# Editing a minibinder against a DUF2141 domain protein

A leucine on a loop of the target, a DUF2141 domain-containing protein from Bacteroidota, sits between the strands and helix of an 80-residue minibinder. Nothing here is measured: structures and binding effects alike are computational predictions.

Target sequence: MRNRLFSTLVTAGLLLTSFIASAKGSITVEITNLRNAKGHVLITLYDKADGFPEKGAKTAAGKTKVSIQNGKATATFDNMPAGNYAIATMHDENDNVKMDFNILHMPKEGYGFSNDAKGTMGPPSFKDASFAHNGEDKKVTLKMTYFMD

Starting binder: DDDEYEFPAYPEIEIEHRGRSFSVKIQLREENGRRYYTVLIRYRDDNGERRTLEVELDAKPNETAEDILERVKRAIDENV

Here is the predicted structure of the unmutated complex.
């Protein structure tokens, strides 16, 4: 009887622990409005405001580089725990892994953020770009923005 | 290994126009199918006072950065 109670409590505790520990899912990002298929799309996933979006991969929860197919770019970040996330993307048309700038210090290449977030005078905050991930597989769609045609 | 990149901070730029220095910041806006630039222009007047001028410039097709800069200078001439 004592061992059956311990087994039941451990089983119930294990199930609760297993559900909490298994609350991880994928985040799939689809980027649209790409003006051409040159180069790659660089995608950085953040799980906190620190360094977003300016520091690139230093504070990222994930980063990847994907090719463009059928006017879209798609990436998946697997096994992401529940939380708030934001995405910053760049269309690196010449594959130099850098944002190129014009004489006005504005991006010459495409950029985009989750929620299609826009800043007042600059990139958006993490808060404005953030979305909730509950541990179930999630798809996020965002549009590439180009400063000049 | 070399997948690092830094997203730009959109710094203000310094321009010289008619012997004066201006700090200019430009942001693209898209609203209801309309594309335009919000341009924030900061300078010190002849009395040393800080001034801010904000203008909107409709985005034009096939416009270069140099074309936009000339439109900013024209906005300075008209408002400063």
């Amino acid at each position: 009887m004592r061992n059956r109670l311990f087994s039941t409590l451990v089983t119930a505790g294990l199930l609760l622990t297993s559900f909490i520990a298994s609350a991880k899912g994928s985040i799939t990002v689809e980027i649209t409005n790409l003006r051409n298929a040159k180069g790659h799309v660089l995608i950085t996933l953040y799980d906190k405001a620190d360094g977003f979006p300016e520091k690139g991969a230093k504070t990222a929860a994930g980063k990847t580089k994907v090719s463009i197919q059928n006017g879209k770019a798609t990436a998946t970040f697997d096994n992401m725990p529940a939380g708030n996330y934001a995405i910053a993307t760049m269309h690196d048309e010449n594959d130099n892994v850098k944002m190129d700038f014009n004489i006005l210090h504005m991006p010459k290449e495409g950029y985009g953020f989750s929620n299609d977030a826009k800043g007042t005078m600059g990139p958006p905050s993490f808060k404005d770009a953030s979305f909730a991930h509950n541990g179930e597989d999630k798809k996020v769609t965002l549009k590439m923005t180009y400063f000049m045609d | 290994d070399d997948d690092e990149y830094e997203f730009p901070a959109y710094p203000e730029i310094e321009i010289e126009h008619r012997g004066r220095s201006f700090s200019v910041k430009i942001q693209l806006r898209e609203e209801n199918g309309r594309r335009y630039y919000t341009v924030l222009i900061r300078y010190r007047d002849d009395n040393g006072e800080r001034r801010t001028l904000e203008v909107e410039l409709d985005a034009k097709p096939n416009e270069t950065a140099e074309d936009i800069l000339e439109r900013v200078k024209r906005a300075i001439d008209e408002n400063v």

That leucine is target L104, surrounded by binder I13, I26, A65, I68 and L69. The binder's N-terminal loop lays Y5 against target L42 and V97, and F7 against target P53, Y111, F113 and P123. Its second and third strands meet the target loops around M121 and F147. Each mutant is made from the incumbent, the best design so far, and compared with it. Edits always name binder residues.

1. I26L+L69I is inferior to the starting design by the score. Before the edits, both side chains touch target L104, and I26 on the second strand also reaches target M106 and F147. The mutant cannot be placed reliably, so contacts do not explain the result. Leucine and isoleucine differ only in branching, which suggests that shape matters here.

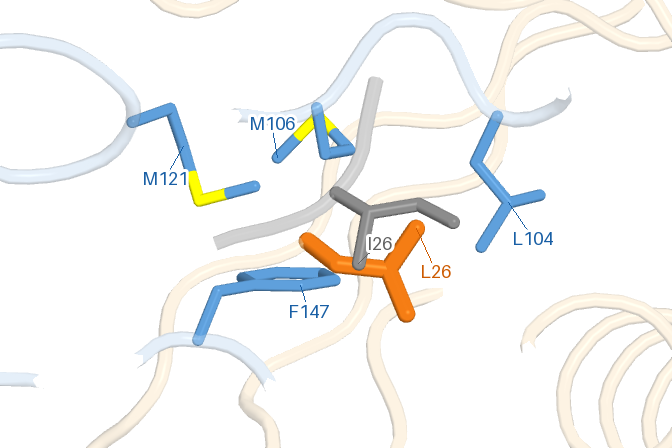
I26L is shown with the old side chain in gray, the new one in orange, and target L104, M106, M121 and F147 in blue. Throughout, dashed lines are the polar contacts of just the one model drawn; only those that persist from model to model count as bonds in the text.

2. E6G+E12P makes predicted binding much stronger. In the N-terminal loop, E6 only grazes the target and E12 has no stable partner. G6 lies lightly along target P53 to G56, and P12 brushes target H105. Binder E4 gains a backbone hydrogen bond with target A57, although those to target T44 and Y111 disappear. Glycine may let the loop turn while proline stiffens its end, but neither is tested alone. Both edits are carried forward.

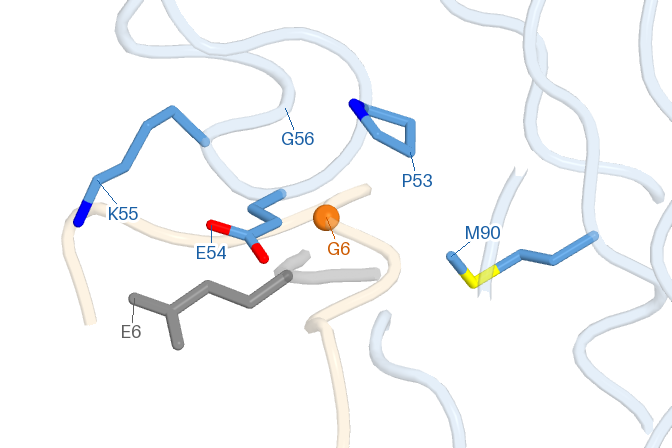
E6G is shown beside target P53, E54, K55, G56 and M90.

3. With G6Q+A65V, predicted binding is much weaker. Q6 makes only glancing contacts, and the loop loses its backbone hydrogen bonds with target A57 and P53. On the helix, V65 adds target I103 to alanine's contacts with N102 and L104. The loop may need glycine's flexibility, or valine may crowd the helix contact.

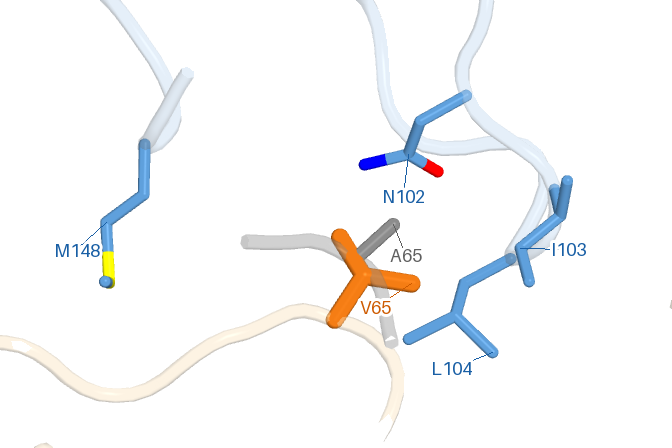
A65V is shown with target N102, I103, L104 and M148.

4. E4A+I13Q is inferior by the score. A4 still touches target V97 but lacks the backbone bond with A57, and binder Y5 loses its hold on target V97. On the first strand, Q13 keeps target L104 and H105 and adds a hydrogen bond to the histidine. That gain apparently does not offset a loosened loop or a polar group beside leucine.

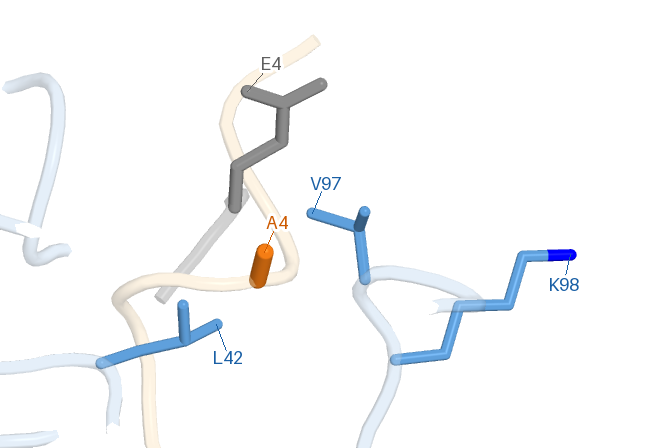
E4A is shown near target L42, V97 and K98.

5. Y5R+F7P gives far weaker predicted binding. Y5 lies against target L42, K63, T64 and V97, whereas R5 merely brushes E54. F7 fills a hydrophobic pocket that includes target M99, F101, Y111 and F113, while P7 reaches only P53. Proline also lacks the amide hydrogen needed to donate a backbone bond. The pair probably removes the loop's main anchors.

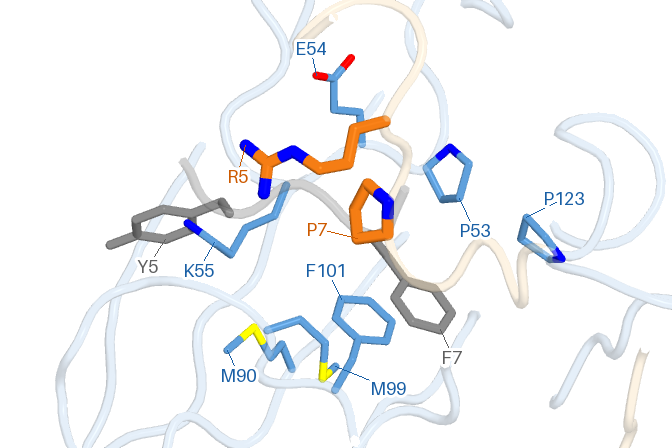
Y5R+F7P is shown with target P53, E54, M99, F101 and P123.

6. By the score, F7Q+L28E is far inferior. The binder docks differently, with Q7 out of the phenylalanine's pocket and hydrogen-bonding to target T44 and the backbone of L42 and A88. On the second strand, L28's contact with target F147 gives way to E28 bonding to the T120 backbone, close to the like charge of target D128. Polar groups seem poor substitutes for this hydrophobic packing.

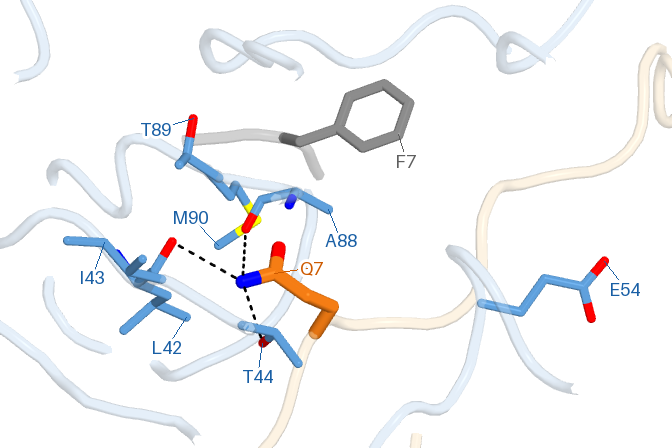
F7Q is shown near target L42, T44, A88 and T89, with the old binder laid onto the new pose.

7. Predicted binding is much weaker for I26M+I68A. In the incumbent, both isoleucines press against target L104 and M106, one from a strand and one from the helix. The mutant has no dependable pose to inspect. A flexible methionine and a short alanine may leave the cradle around target L104 poorly filled, or unsettle the binder's own core.

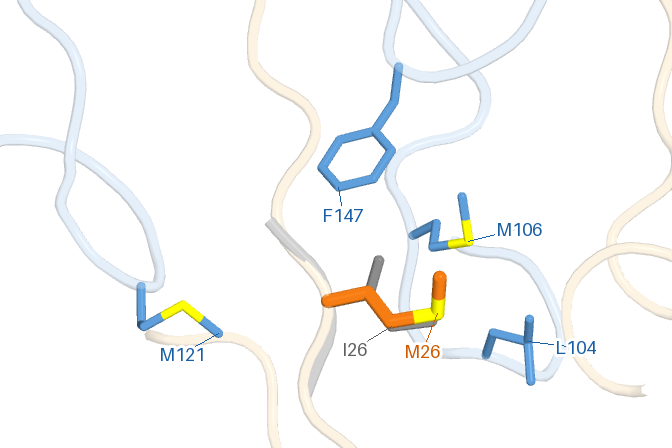
I26M is shown with target L104, M106 and F147, with the mutant laid onto the earlier design's pose.

8. Y10F+A65G is inferior to the incumbent by the score. Without its hydroxyl, the loop's ring keeps target F101 and G122, leaves H105, and picks up M106, P107 and P123. Meanwhile binder F7 loses target F101 and P107. G65 only skims the target loop where alanine packs against N102 and L104. Losing that methyl, and placing glycine in a helix, could both be costly.

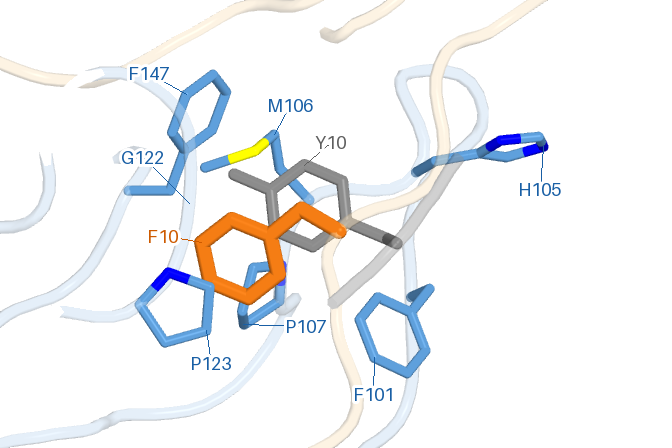
Y10F is shown among target F101, H105, M106, P107, G122 and P123.

9. Y5N+P12E leaves predicted binding far weaker. The edits remove the ring lying on target L42 and V97 and the proline beside target H105, and no trustworthy complex emerges. Asparagine is plausibly too small and polar for the tyrosine's patch, while restoring glutamate may relax the loop.

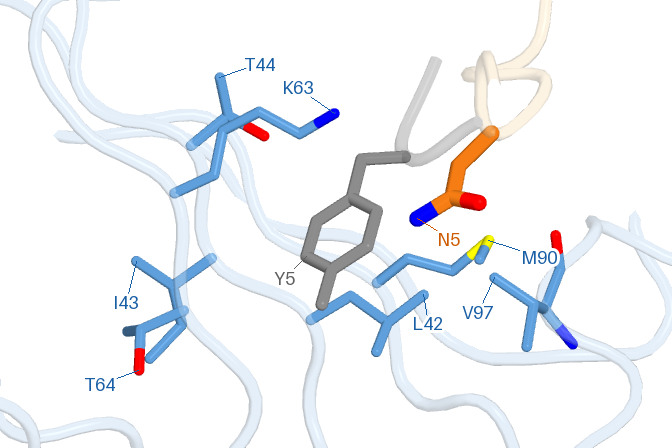
Y5N is shown with target L42, K63, T64 and V97.

10. Y10L+P61K is far superior by the score. L10 keeps the tyrosine's contacts with target F101 and H105 and gives up G122. In another binder loop, P61 has no lasting contact, whereas K61 just reaches target D149. Binder Q27 loses a hydrogen bond to target G119. These changes do little to explain so large a gain, though a neater fit for leucine or charge attraction for lysine could contribute. Both edits join the incumbent.

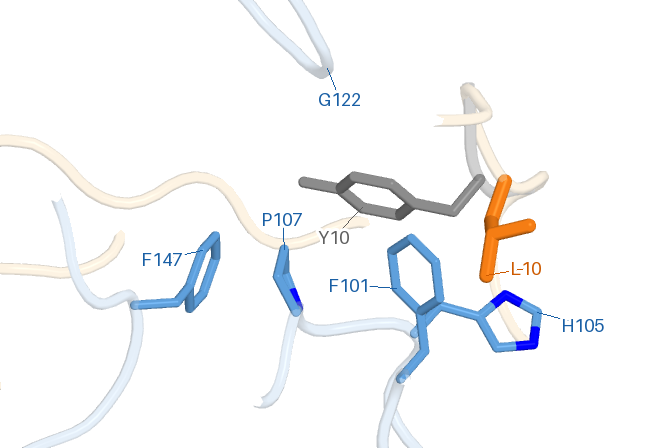
Y10L is shown beside target F101, H105, P107 and G122.

11. For T38A+I68F, predicted binding is much weaker. Position 38 on the third strand grazes target M121 with either side chain. F68 keeps target L104 but trades M106 for M148, and binder F7 shifts away from target F101 and P107. A bulky ring on the helix may alter how the whole binder sits.

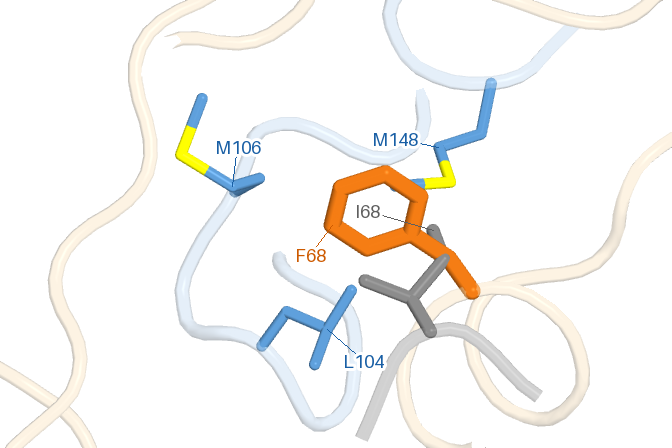
I68F is shown with target L104, M106 and M148.

12. E4H+Y5R is inferior by the score. H4 bonds to the backbone of target V97 but gives up glutamate's backbone bond with A57 and its salt bridge with K63, which binder D3 takes over. R5 keeps target L42 and K63 and hydrogen-bonds to the backbone of I43 and T64, yet no longer packs against T64 or V97. The new polar contacts appear not to repay what is lost.

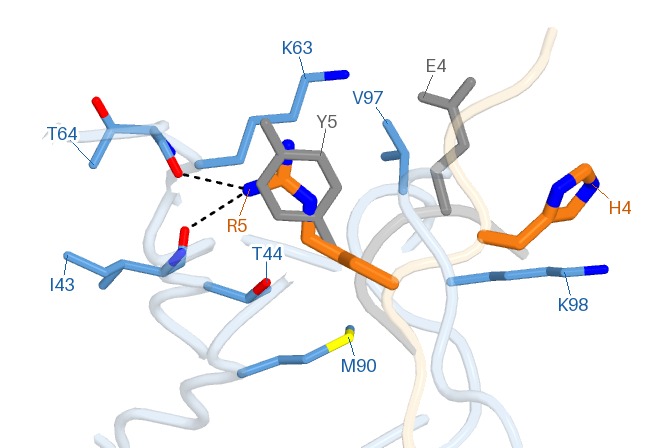
E4H+Y5R is shown near target I43, K63, T64 and V97.

13. Predicted binding is weaker with L40F+L69V. On the third strand, F40 rests against target M121, which leucine hardly reaches. However, binder Q27 loses target M121 and its bond to G122, and binder R29 loses its bond to target T120. The shorter V69 retains only a faint touch on target L104. The ring may displace useful neighbours while valine thins the helix contact.

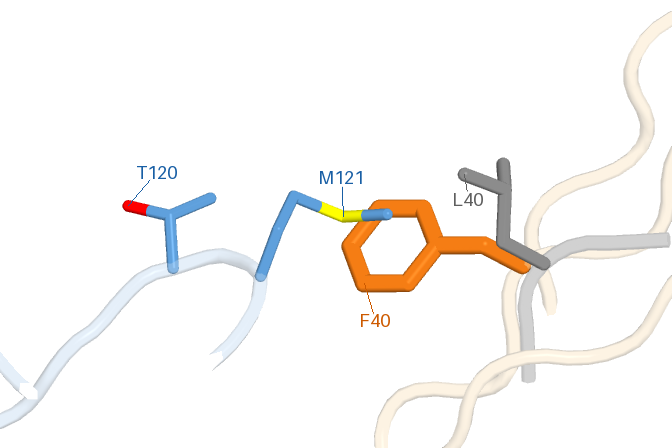
L40F is shown beside target T120 and M121.

14. Y37E+A65N proves far inferior by the score. In the incumbent, Y37 on the third strand covers target M106 and F147 and hydrogen-bonds to the F147 backbone, while A65 sits against target N102 and L104. The mutant's placement is too uncertain to read. A charge and a larger polar group would both seem ill suited to these largely nonpolar contacts.

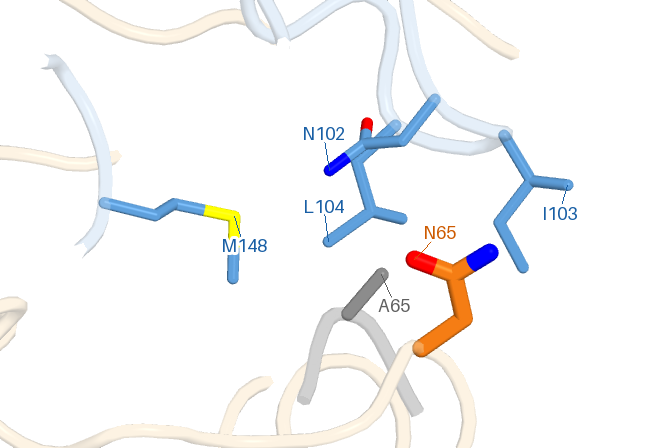
A65N is shown with target N102, I103 and L104, with the mutant laid onto the earlier design's pose.

15. L10P+Y37F yields weaker predicted binding. P10 keeps target F101 and H105, and F37 keeps target M106 and F147, but the hydrogen bond to the F147 backbone goes with the hydroxyl. That bond is a plausible cause, although proline could also restrict the loop unfavorably.

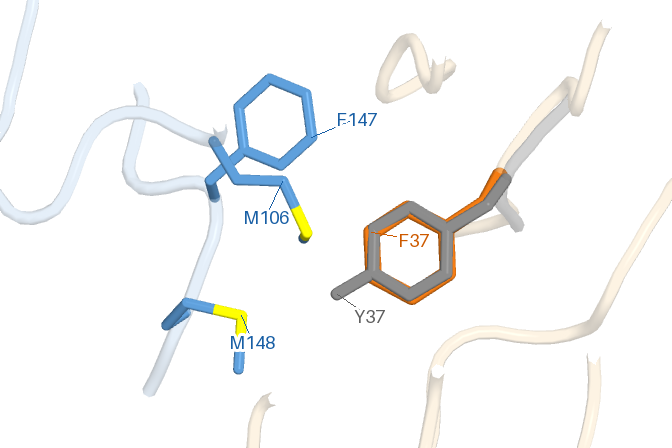
Y37F is shown against target M106, F147 and M148.

16. By the score, E4V+E66R is inferior. V4 loses the salt bridge with target K63 and the backbone bond with A57, and binder Y5 loses its backbone bond with target V97. On the helix, E66 only brushes target I103, and R66 finds no regular partner. The visible losses lie mostly in the loop, though the shift toward positive charge may matter too.

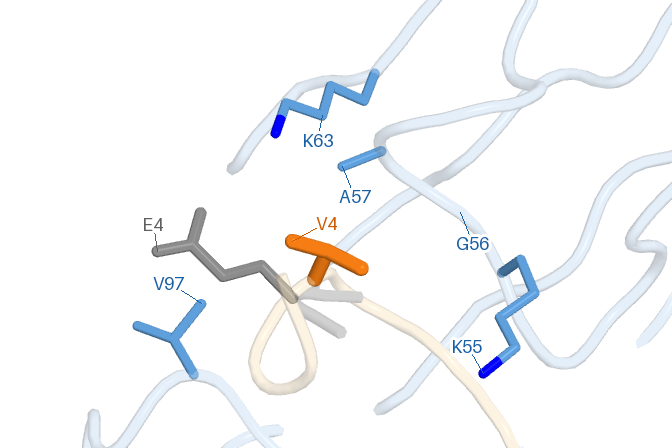
E4V is shown near target G56, A57, K63 and V97.

17. A65N+L69W makes predicted binding far weaker. Both original helix residues touch target L104, and both replacements are larger. No convincing pose is found, so crowding around that leucine remains an inference.

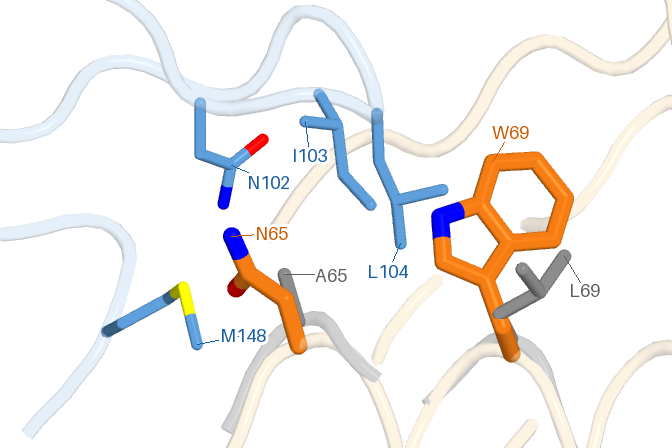
A65N+L69W is shown with target N102, I103, L104 and M148, with the mutant laid onto the earlier design's pose.

18. L10I+A65V is far inferior by the score. I10 retains target F101 and H105, while V65 adds target I103 and M148 to alanine's contacts. Elsewhere, binder F7, A9 and P11 lose their packing against target P107, P123 and H105, respectively. Both mutants containing A65V fall sharply, hinting that valine wedges the partners apart, but each carries another edit.

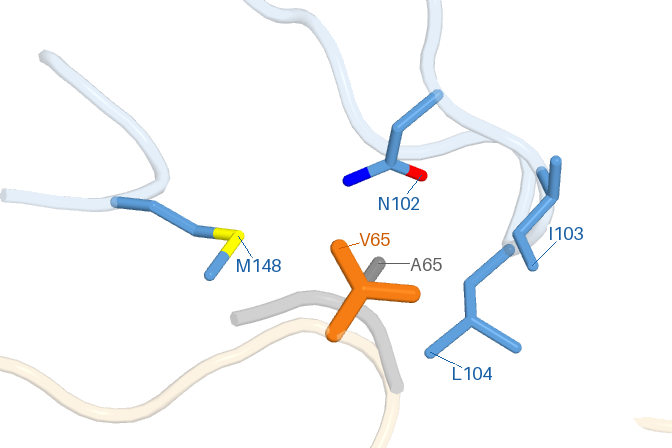
A65V is shown beside target N102, I103, L104 and M148.

The best design overall is mutant 10, which carries E6G+Y10L+E12P+P61K. Its predicted binding is much stronger than that of the start, and its interface is modelled with confidence.

Final binder: DDDEYGFPALPPIEIEHRGRSFSVKIQLREENGRRYYTVLIRYRDDNGERRTLEVELDAKKNETAEDILERVKRAIDENV

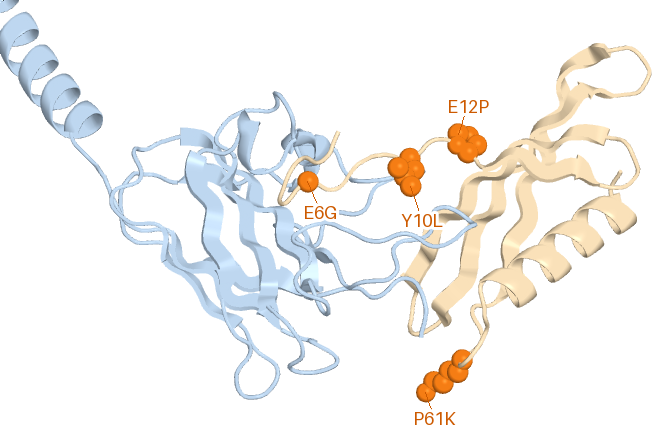
The whole final complex is shown with the target in pale blue, the binder in pale orange, and side chains that differ from the start as orange spheres.

Because the edits come in pairs, what this target wants at any single position is inferred. The predictions favor a close hydrophobic fit around target L104, built from binder I13, I26, A65, I68 and L69. Alanine appears the right size at 65, since mutants with glycine, valine or asparagine all fare worse. Positions 26, 68 and 69 do best with their original branched aliphatic side chains.

In the binder's N-terminal loop, the predictions favor aromatic anchors: Y5 on target L42 and V97, and F7 in the pocket lined by target F101, Y111 and F113. Around them they prefer glutamate at 4, near target K63, glycine at 6, proline at 12, and leucine at 10 against target F101 and H105.

On the strands, the favored design packs L28 and Y37 against target F147, while Y37's hydroxyl and the polar side chains of K25, Q27, R29 and R35 hydrogen-bond to the target's backbone. Binder K61 lies at the edge, near target D149. The predictions argue against polar replacements for the aromatic anchors, against resizing the side chains around target L104, and against adding local contacts at the expense of the binder loop's existing ones.